The target is the KH type-2 domain of the GTPase Era from Pseudomonas savastanoi pv. phaseolicola.

Target sequence: VREKIMRQLGAELPYQITVEIEEFKQQGRTLHIHALILVERDGQKKIIIGDKGDRIKRIGSDARRDMELLFDSKVMLNLWVKVKG

Starting nanobody, numbered sequentially: QVQLVESGGGVVQTGDSLMLSCTVSGHTSNIKILGWFRQTPRKQREFVAAITSSGVLLIYGNSVKGRFTVSRDNAKNMVYLRMNSLKPEDTAVYFCAVLTKPTSKLMQPEGWSYWGQGTQVTVSS

In silico complex, binder last:
Amino acid sequence: VREKIMRQLGAELPYQITVEIEEFKQQGRTLHIHALILVERDGQKKIIIGDKGDRIKRIGSDARRDMELLFDSKVMLNLWVKVKG
Amino acid sequence: QVQLVESGGGVVQTGDSLMLSCTVSGHTSNIKILGWFRQTPRKQREFVAAITSSGVLLIYGNSVKGRFTVSRDNAKNMVYLRMNSLKPEDTAVYFCAVLTKPTSKLMQPEGWSYWGQGTQVTVSS
């Protein structure tokens, strides 16, 4: 998962990207996950989101596929980016 | 065959911090998720925190969110639980666990593959 995030964001990305799960609920056959990408600075947040949100959408699609394999379930994934205070 | 050994438990006061460690040994290549549960007498084991083997994904139980931090050291095959702002209700036996097969039952003890012996944490008022 970290490796895919770094590949999508290139060599200029922050070295400590952490993802925290805010919600993890099974609803029927689908696992609903709310996840928070934690970065250290506003500039890093803008890089991860990308132009009109294109980069975070691609990160989300790749992360969902990985999570479906890891948790053996269909996954509905909501991603957010937050700057650590 | 995976062996887990917890350490770092003890008696502390309300408001204190404590760090638990878990040494993971044996056949570790299949470990997907590492985590912590806790158990008080007469209750089922409660999910506390988990971290994926990559270190990227962190999951916390609602009762500890914001107070506890899970981390790992891949080079040393160790998993840590830093517990801050401890309360008497955090008193429990804390277990390290690993998950080697995909499952959506992450927060339920039945989904986990290997367990440690547990370490006692007691928080006095």

All structures and binding effects described here are computed predictions, not measurements.

## Round 1: I33M, L57I, I59M

In terms of predicted binding, I33M, L57I and I59M together are a large improvement over the starting design, and the variant becomes the parent. In CDR2, Met59 keeps target Ile21 and also reaches Phe24, plausibly through its longer, flexible side chain. Ile57 holds target Ile21 but loses Val19, and CDR1 position 33 stays against target Leu70.

Elsewhere, binder Leu106 gains target Phe71, while binder Leu58 and Met107 lose Glu20 and Phe24, respectively. No single replacement can be credited.

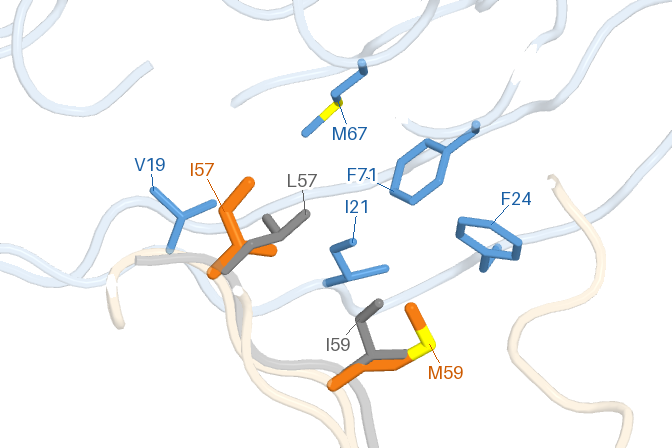
L57I and I59M, with old side chains in gray, new ones in orange, and target residues including Val19, Ile21 and Phe24 in blue. Here and below, any dashes link polar atoms that lie close in one sampled model; the text follows the consensus of the predictions, so the two can differ.

## Round 2: L58M, P102K

The L58M/P102K variant's predicted affinity falls sharply. In the parent, Leu58 forms backbone hydrogen bonds with target Val19 and Ile21, and Pro102 in CDR3 rests against target Asp72. The variant cannot be placed reliably, so its contacts are unknown.

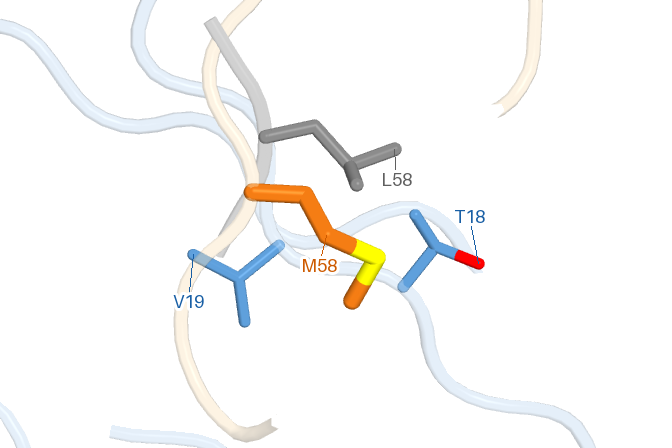
L58M beside target Thr18 and Val19.

## Round 3: T103G, S104T, L106H

Combining T103G, S104T and L106H seems to hurt predicted binding badly. The parent's Thr103 and Ser104 bond to the backbone of target Leu70 and Phe71, and its Leu106 lies against Phe24 and Phe71. No dependable complex emerges, but glycine may loosen the loop, and polar histidine may suit those rings poorly.

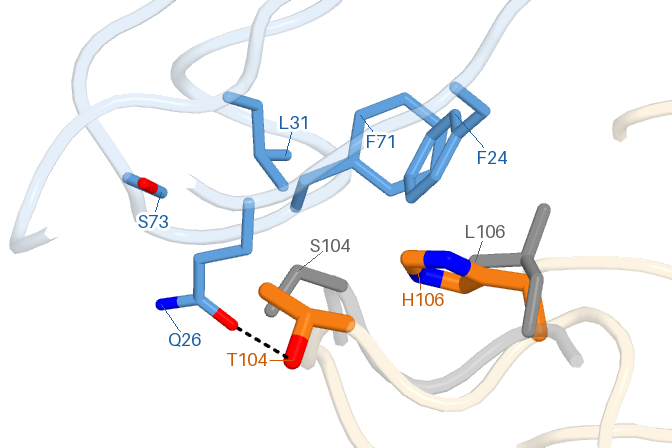
S104T and L106H near target Phe24, Gln26 and Phe71.

## Round 4: M33F, M59V, L106Y

For predicted binding, M33F with M59V and L106Y is a step backward. Phe33 adds target Phe71 and Tyr106 keeps both target phenylalanines, but the shorter Val59 misses target Phe24. Binder Ser104 picks up that ring, while binder Lys32 leaves target Leu70. Extra aromatic bulk apparently does not make up for the losses.

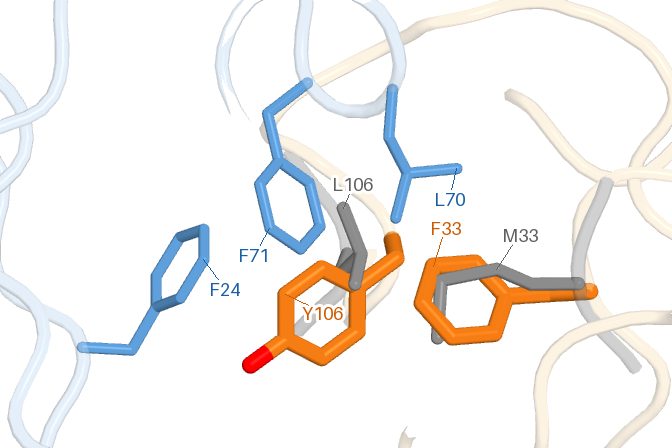
L106Y and M33F with target Phe24, Leu70 and Phe71.

## Round 5: S54R, L58D, L106I

With S54R, L58D and L106I, computed affinity drops steeply, and no binding geometry is trustworthy. The parent's Ser54 grazes target Arg2, so arginine there could be repelled, as could Asp58 near target Glu20. Branching at Ile106 might also disturb the fit against target Phe24 and Phe71.

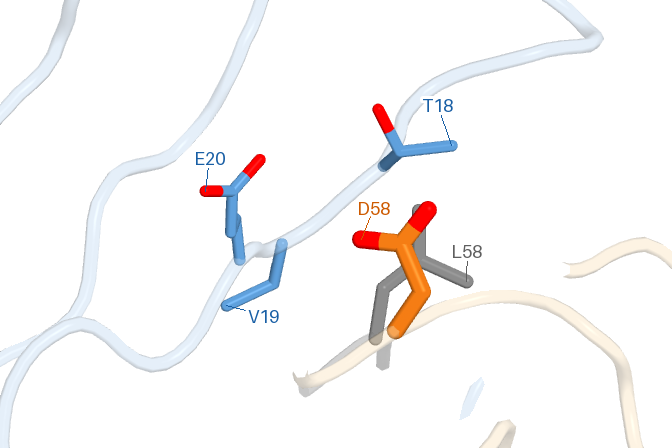
L58D near target Thr18, Val19 and Glu20, with the variant overlaid on the parent's pose.

## Round 6: L58Q, T103Q, S104Y

The set L58Q, T103Q and S104Y appears very harmful to modelled binding. All three positions make backbone hydrogen bonds to the target in the parent, and the variant's placement is uncertain. Tyrosine may be too large for the spot where serine bonds to target Gln26 and Phe71.

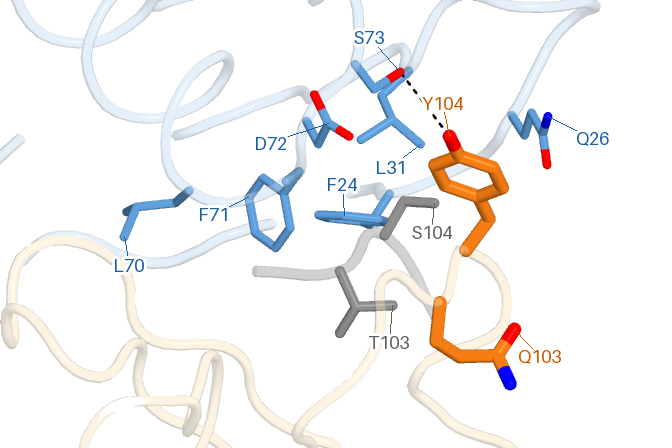
S104Y and T103Q among target Gln26, Leu70, Phe71 and Ser73.

## Round 7: V56I, M59I

In terms of predicted binding, V56I with M59I is a setback. Ile56 keeps the backbone bond to target Val19 but trades Arg2 for Met6. Ile59 loses target Phe24, which binder Met107 picks up, and binder Leu106 loses target Phe71. As in round 4, methionine's reach at 59 may matter.

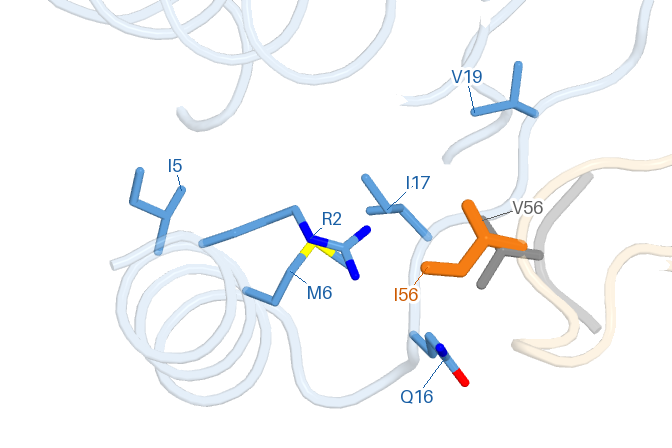
V56I with target Arg2, Met6 and Val19.

## Round 8: T103L, S104R

The T103L/S104R variant's expected affinity decreases greatly. Leu103 retains the backbone bond to target Leu70, but Arg104 gives up the bonds to target Gln26 and Phe71 to lie against and bond with Ser73. Binder Lys32 also loses target Leu70. Arginine probably cannot fit where serine sits.

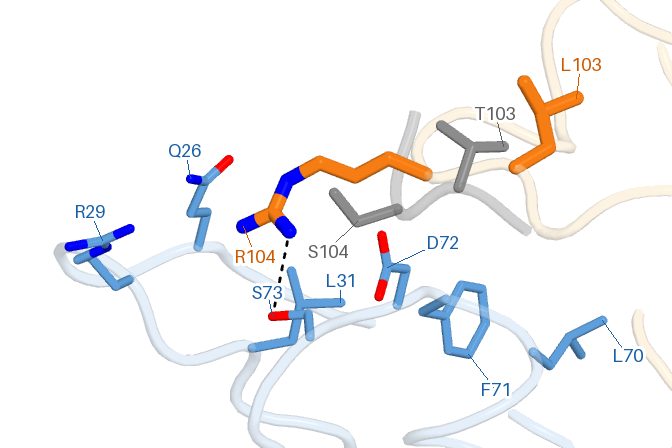
S104R and T103L near target Gln26, Leu70, Phe71 and Ser73.

## Round 9: P102L, L106F

Pairing P102L with L106F seems to damage predicted binding severely. The parent's Pro102 meets target Asp72 and its Leu106 meets Phe24 and Phe71, whereas the variant has no reliable placement. Losing proline's rigidity or crowding the target's rings could be responsible.

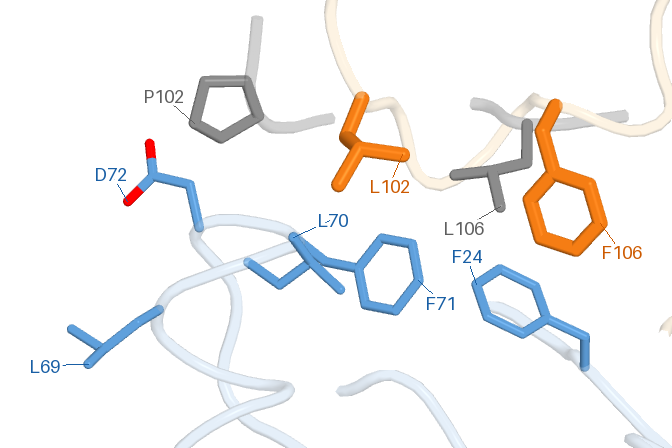
P102L and L106F with target Phe24, Phe71 and Asp72.

## Round 10: V56T, M59I

For modelled binding, V56T with M59I is a step down from the parent. The more polar Thr56 keeps the backbone bond to target Val19 but no longer lies against Arg2. Ile59 again loses target Phe24, and binder Met107's new contact with that ring apparently does not compensate.

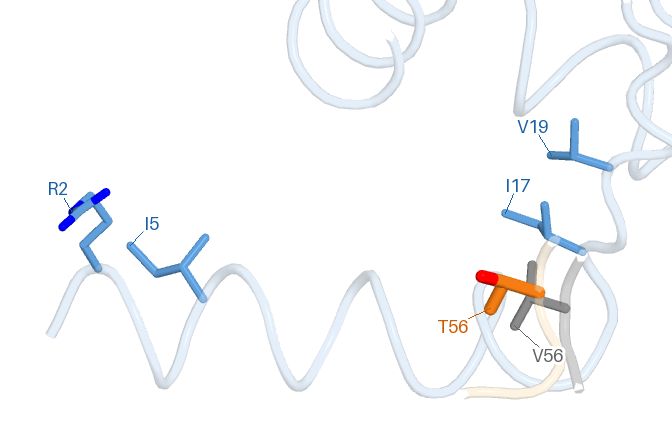
V56T beside target Arg2 and Val19.

## Round 11: T52S, L106P

The T52S/L106P variant's predicted affinity increases, making it the new parent. Ser52, like threonine, only brushes target Leu70, and Pro106 keeps target Phe24 and Phe71. Binder Met59 gains target Phe71, while binder Lys32 loses Leu70. Proline may stiffen CDR3 while still offering a nonpolar surface, though its effect is not isolated.

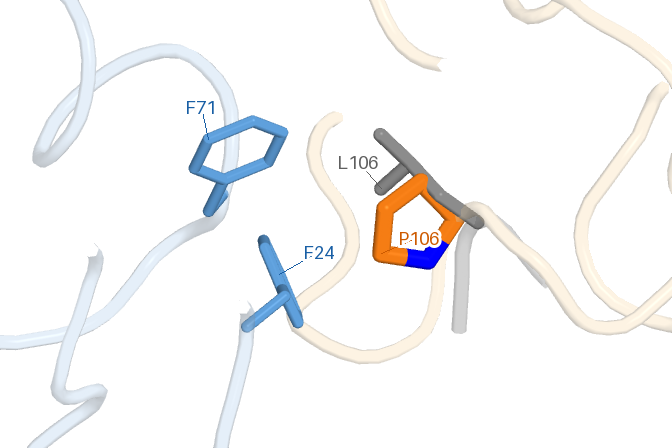
L106P against target Phe24 and Phe71, with the earlier binder overlaid on the new pose.

## Round 12: G55Q, T103K, S104V

Together, G55Q, T103K and S104V seem to weaken predicted binding greatly. Position 55 still only skims target Thr18, the backbone bonds to target Leu70 and Phe71 persist, and Val104 adds target Leu31. These contacts do not explain the decline.

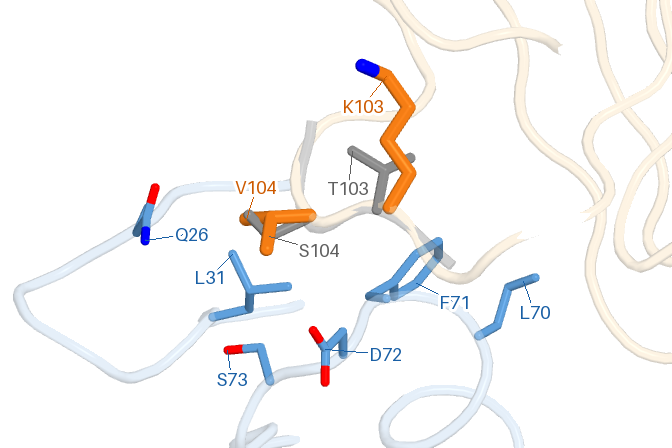
S104V and T103K near target Leu31, Leu70 and Phe71.

## Round 13: L58Q, T103S

In terms of predicted binding, L58Q with T103S is neither a clear gain nor a loss, so the parent stays. Gln58 keeps target Thr18 but loses Glu20, which Leu58 touches in this parent. Both positions retain their backbone hydrogen bonds, suggesting that the main chain does much of their work.

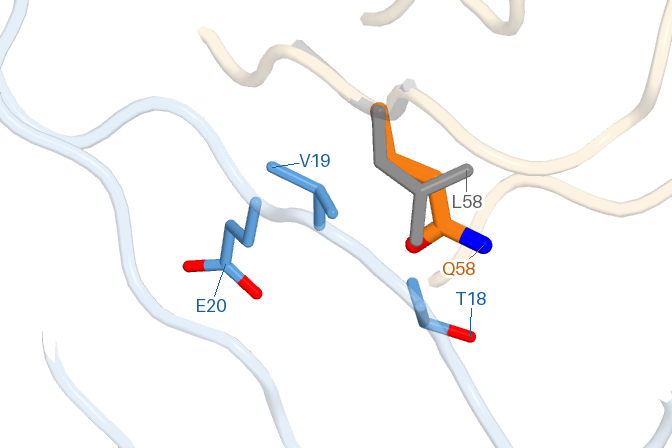
L58Q beside target Thr18, Val19 and Glu20.

## Round 14: T100L, S104P, W112Y

With T100L, S104P and W112Y, computed affinity rises, and all three are carried forward. Pro104 loses the backbone bond to target Phe71 and makes only glancing contacts, while binder Met107 gains target Phe24. Positions 100 and 112 have no lasting target contact before or after. The benefit may come from CDR3's shape, since the contacts explain little.

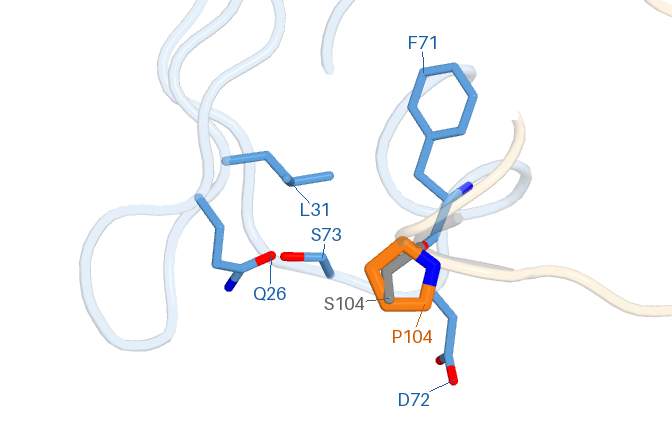
S104P among target Gln26, Leu31, Phe71 and Ser73.

## Round 15: S54E, I57Q

Introducing S54E and I57Q seems to hurt predicted binding. Glu54 loses a backbone hydrogen bond to target Gln16 and hardly reaches Arg2. Gln57 leaves target Ile21 for Leu70, although binder Val56 gains packing on Val19. A polar amide is probably a poor partner for target Ile21.

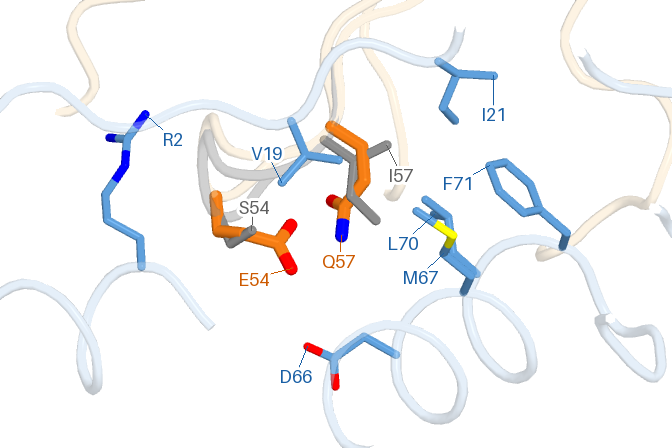
I57Q and S54E with target Arg2, Ile21 and Leu70.

## Round 16: L58F, P102S

For predicted binding, L58F with P102S is a step backward. Phe58 extends its packing from target Thr18 to Val19 and Glu20. Ser102 keeps target Asp72, touches Leu70 and bonds to the backbone of Leu69 and Leu70. The added contacts do not explain the loss, which may reflect a more flexible loop.

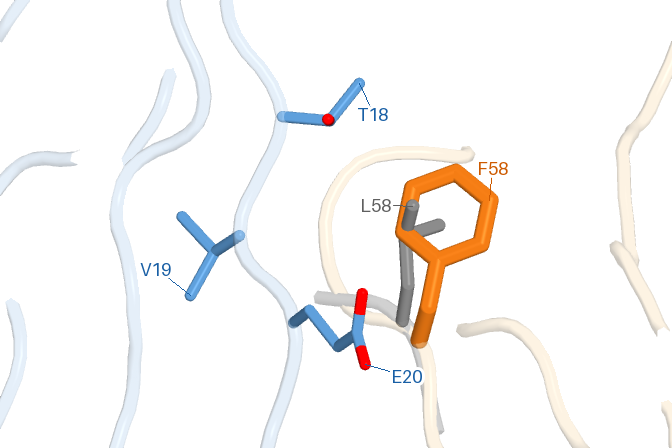
L58F beside target Thr18, Val19 and Glu20.

## Round 17: V56P, P102V

The V56P/P102V variant's modelled affinity decreases sharply. Pro56 preserves the contacts with target Arg2 and Val19, and Val102 adds target Leu70 to Asp72. With no contact lost, the cause may be conformational: strain in CDR2 or reduced rigidity in CDR3.

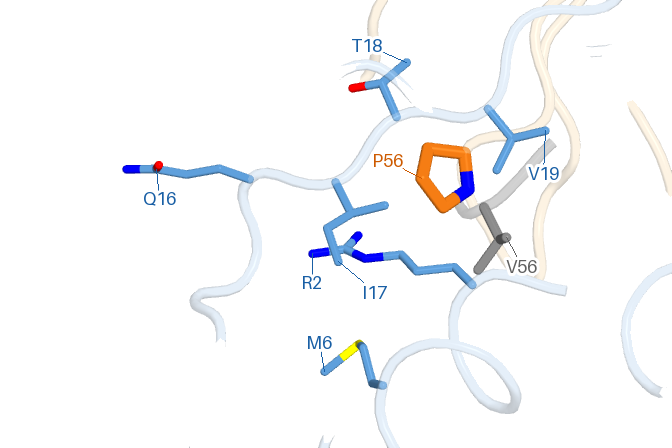
V56P near target Arg2, Thr18 and Val19.

## Round 18: I57W, L58R, P102I

The combination of I57W, L58R and P102I appears to cost a great deal of predicted binding, and yields no reliable complex. Tryptophan may overfill the space where Ile57 meets target Ile21, disturbing the backbone pairing at binder position 58. The proline facing target Asp72 is also gone.

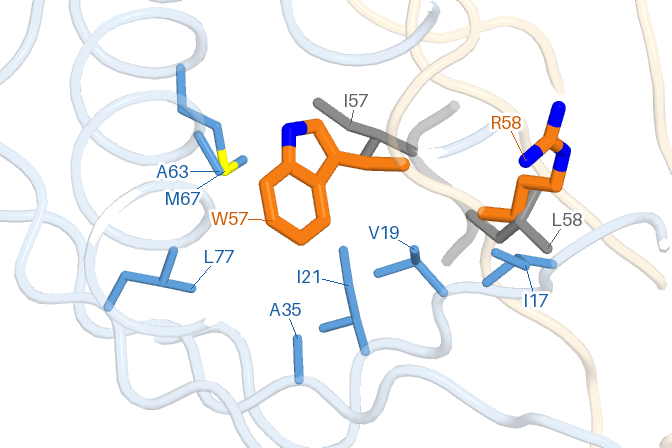
I57W and L58R with target Val19, Ile21 and Met67.

## The resulting design

The best design is the round 14 variant, predicted to bind far better than the start. It carries I33M, T52S, L57I, I59M, T100L, S104P, L106P and W112Y.

Final sequence: QVQLVESGGGVVQTGDSLMLSCTVSGHTSNIKMLGWFRQTPRKQREFVAAISSSGVILMYGNSVKGRFTVSRDNAKNMVYLRMNSLKPEDTAVYFCAVLLKPTPKPMQPEGYSYWGQGTQVTVSS

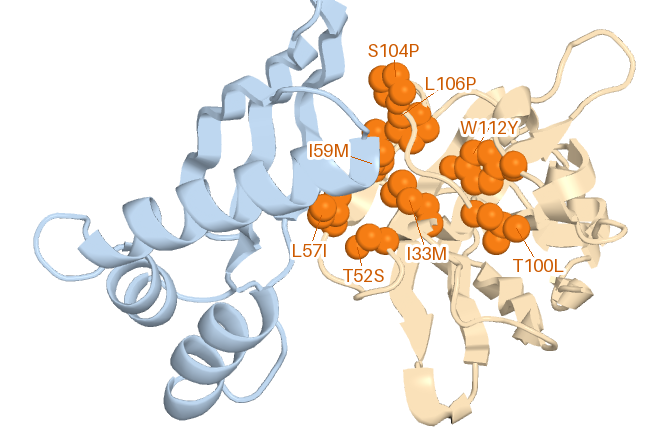
The final complex, with the target in pale blue, the binder in pale orange and side chains that differ from the start as orange spheres.

## What the predictions favor

The predictions favor a CDR2 that pairs with the target's strand, with the backbones of binder residues 56 and 58 bonding to target Val19 and Ile21. Medium-sized nonpolar side chains fare best: Val56 against target Arg2, Ile57 against Ile21, and Met59 spanning Ile21, Phe24 and Phe71. Position 58 accepts leucine or glutamine. Framework Tyr60 and Lys65, never varied, meet target Glu20 and Glu22.

Around target Leu70, Phe71, Asp72 and Phe24, they favor binder Met33 and a proline-rich CDR3, with Pro102, Pro104, Pro106, Met107, and threonine or serine at 103.

They disfavor variants that remove Pro102, shorten Met59, replace Val56, or put bulky or charged residues at 54, 57, 58, 103 or 104. Those replacements always come with others, so individual blame is an inference. Extra contacts alone are no guarantee of better predicted binding.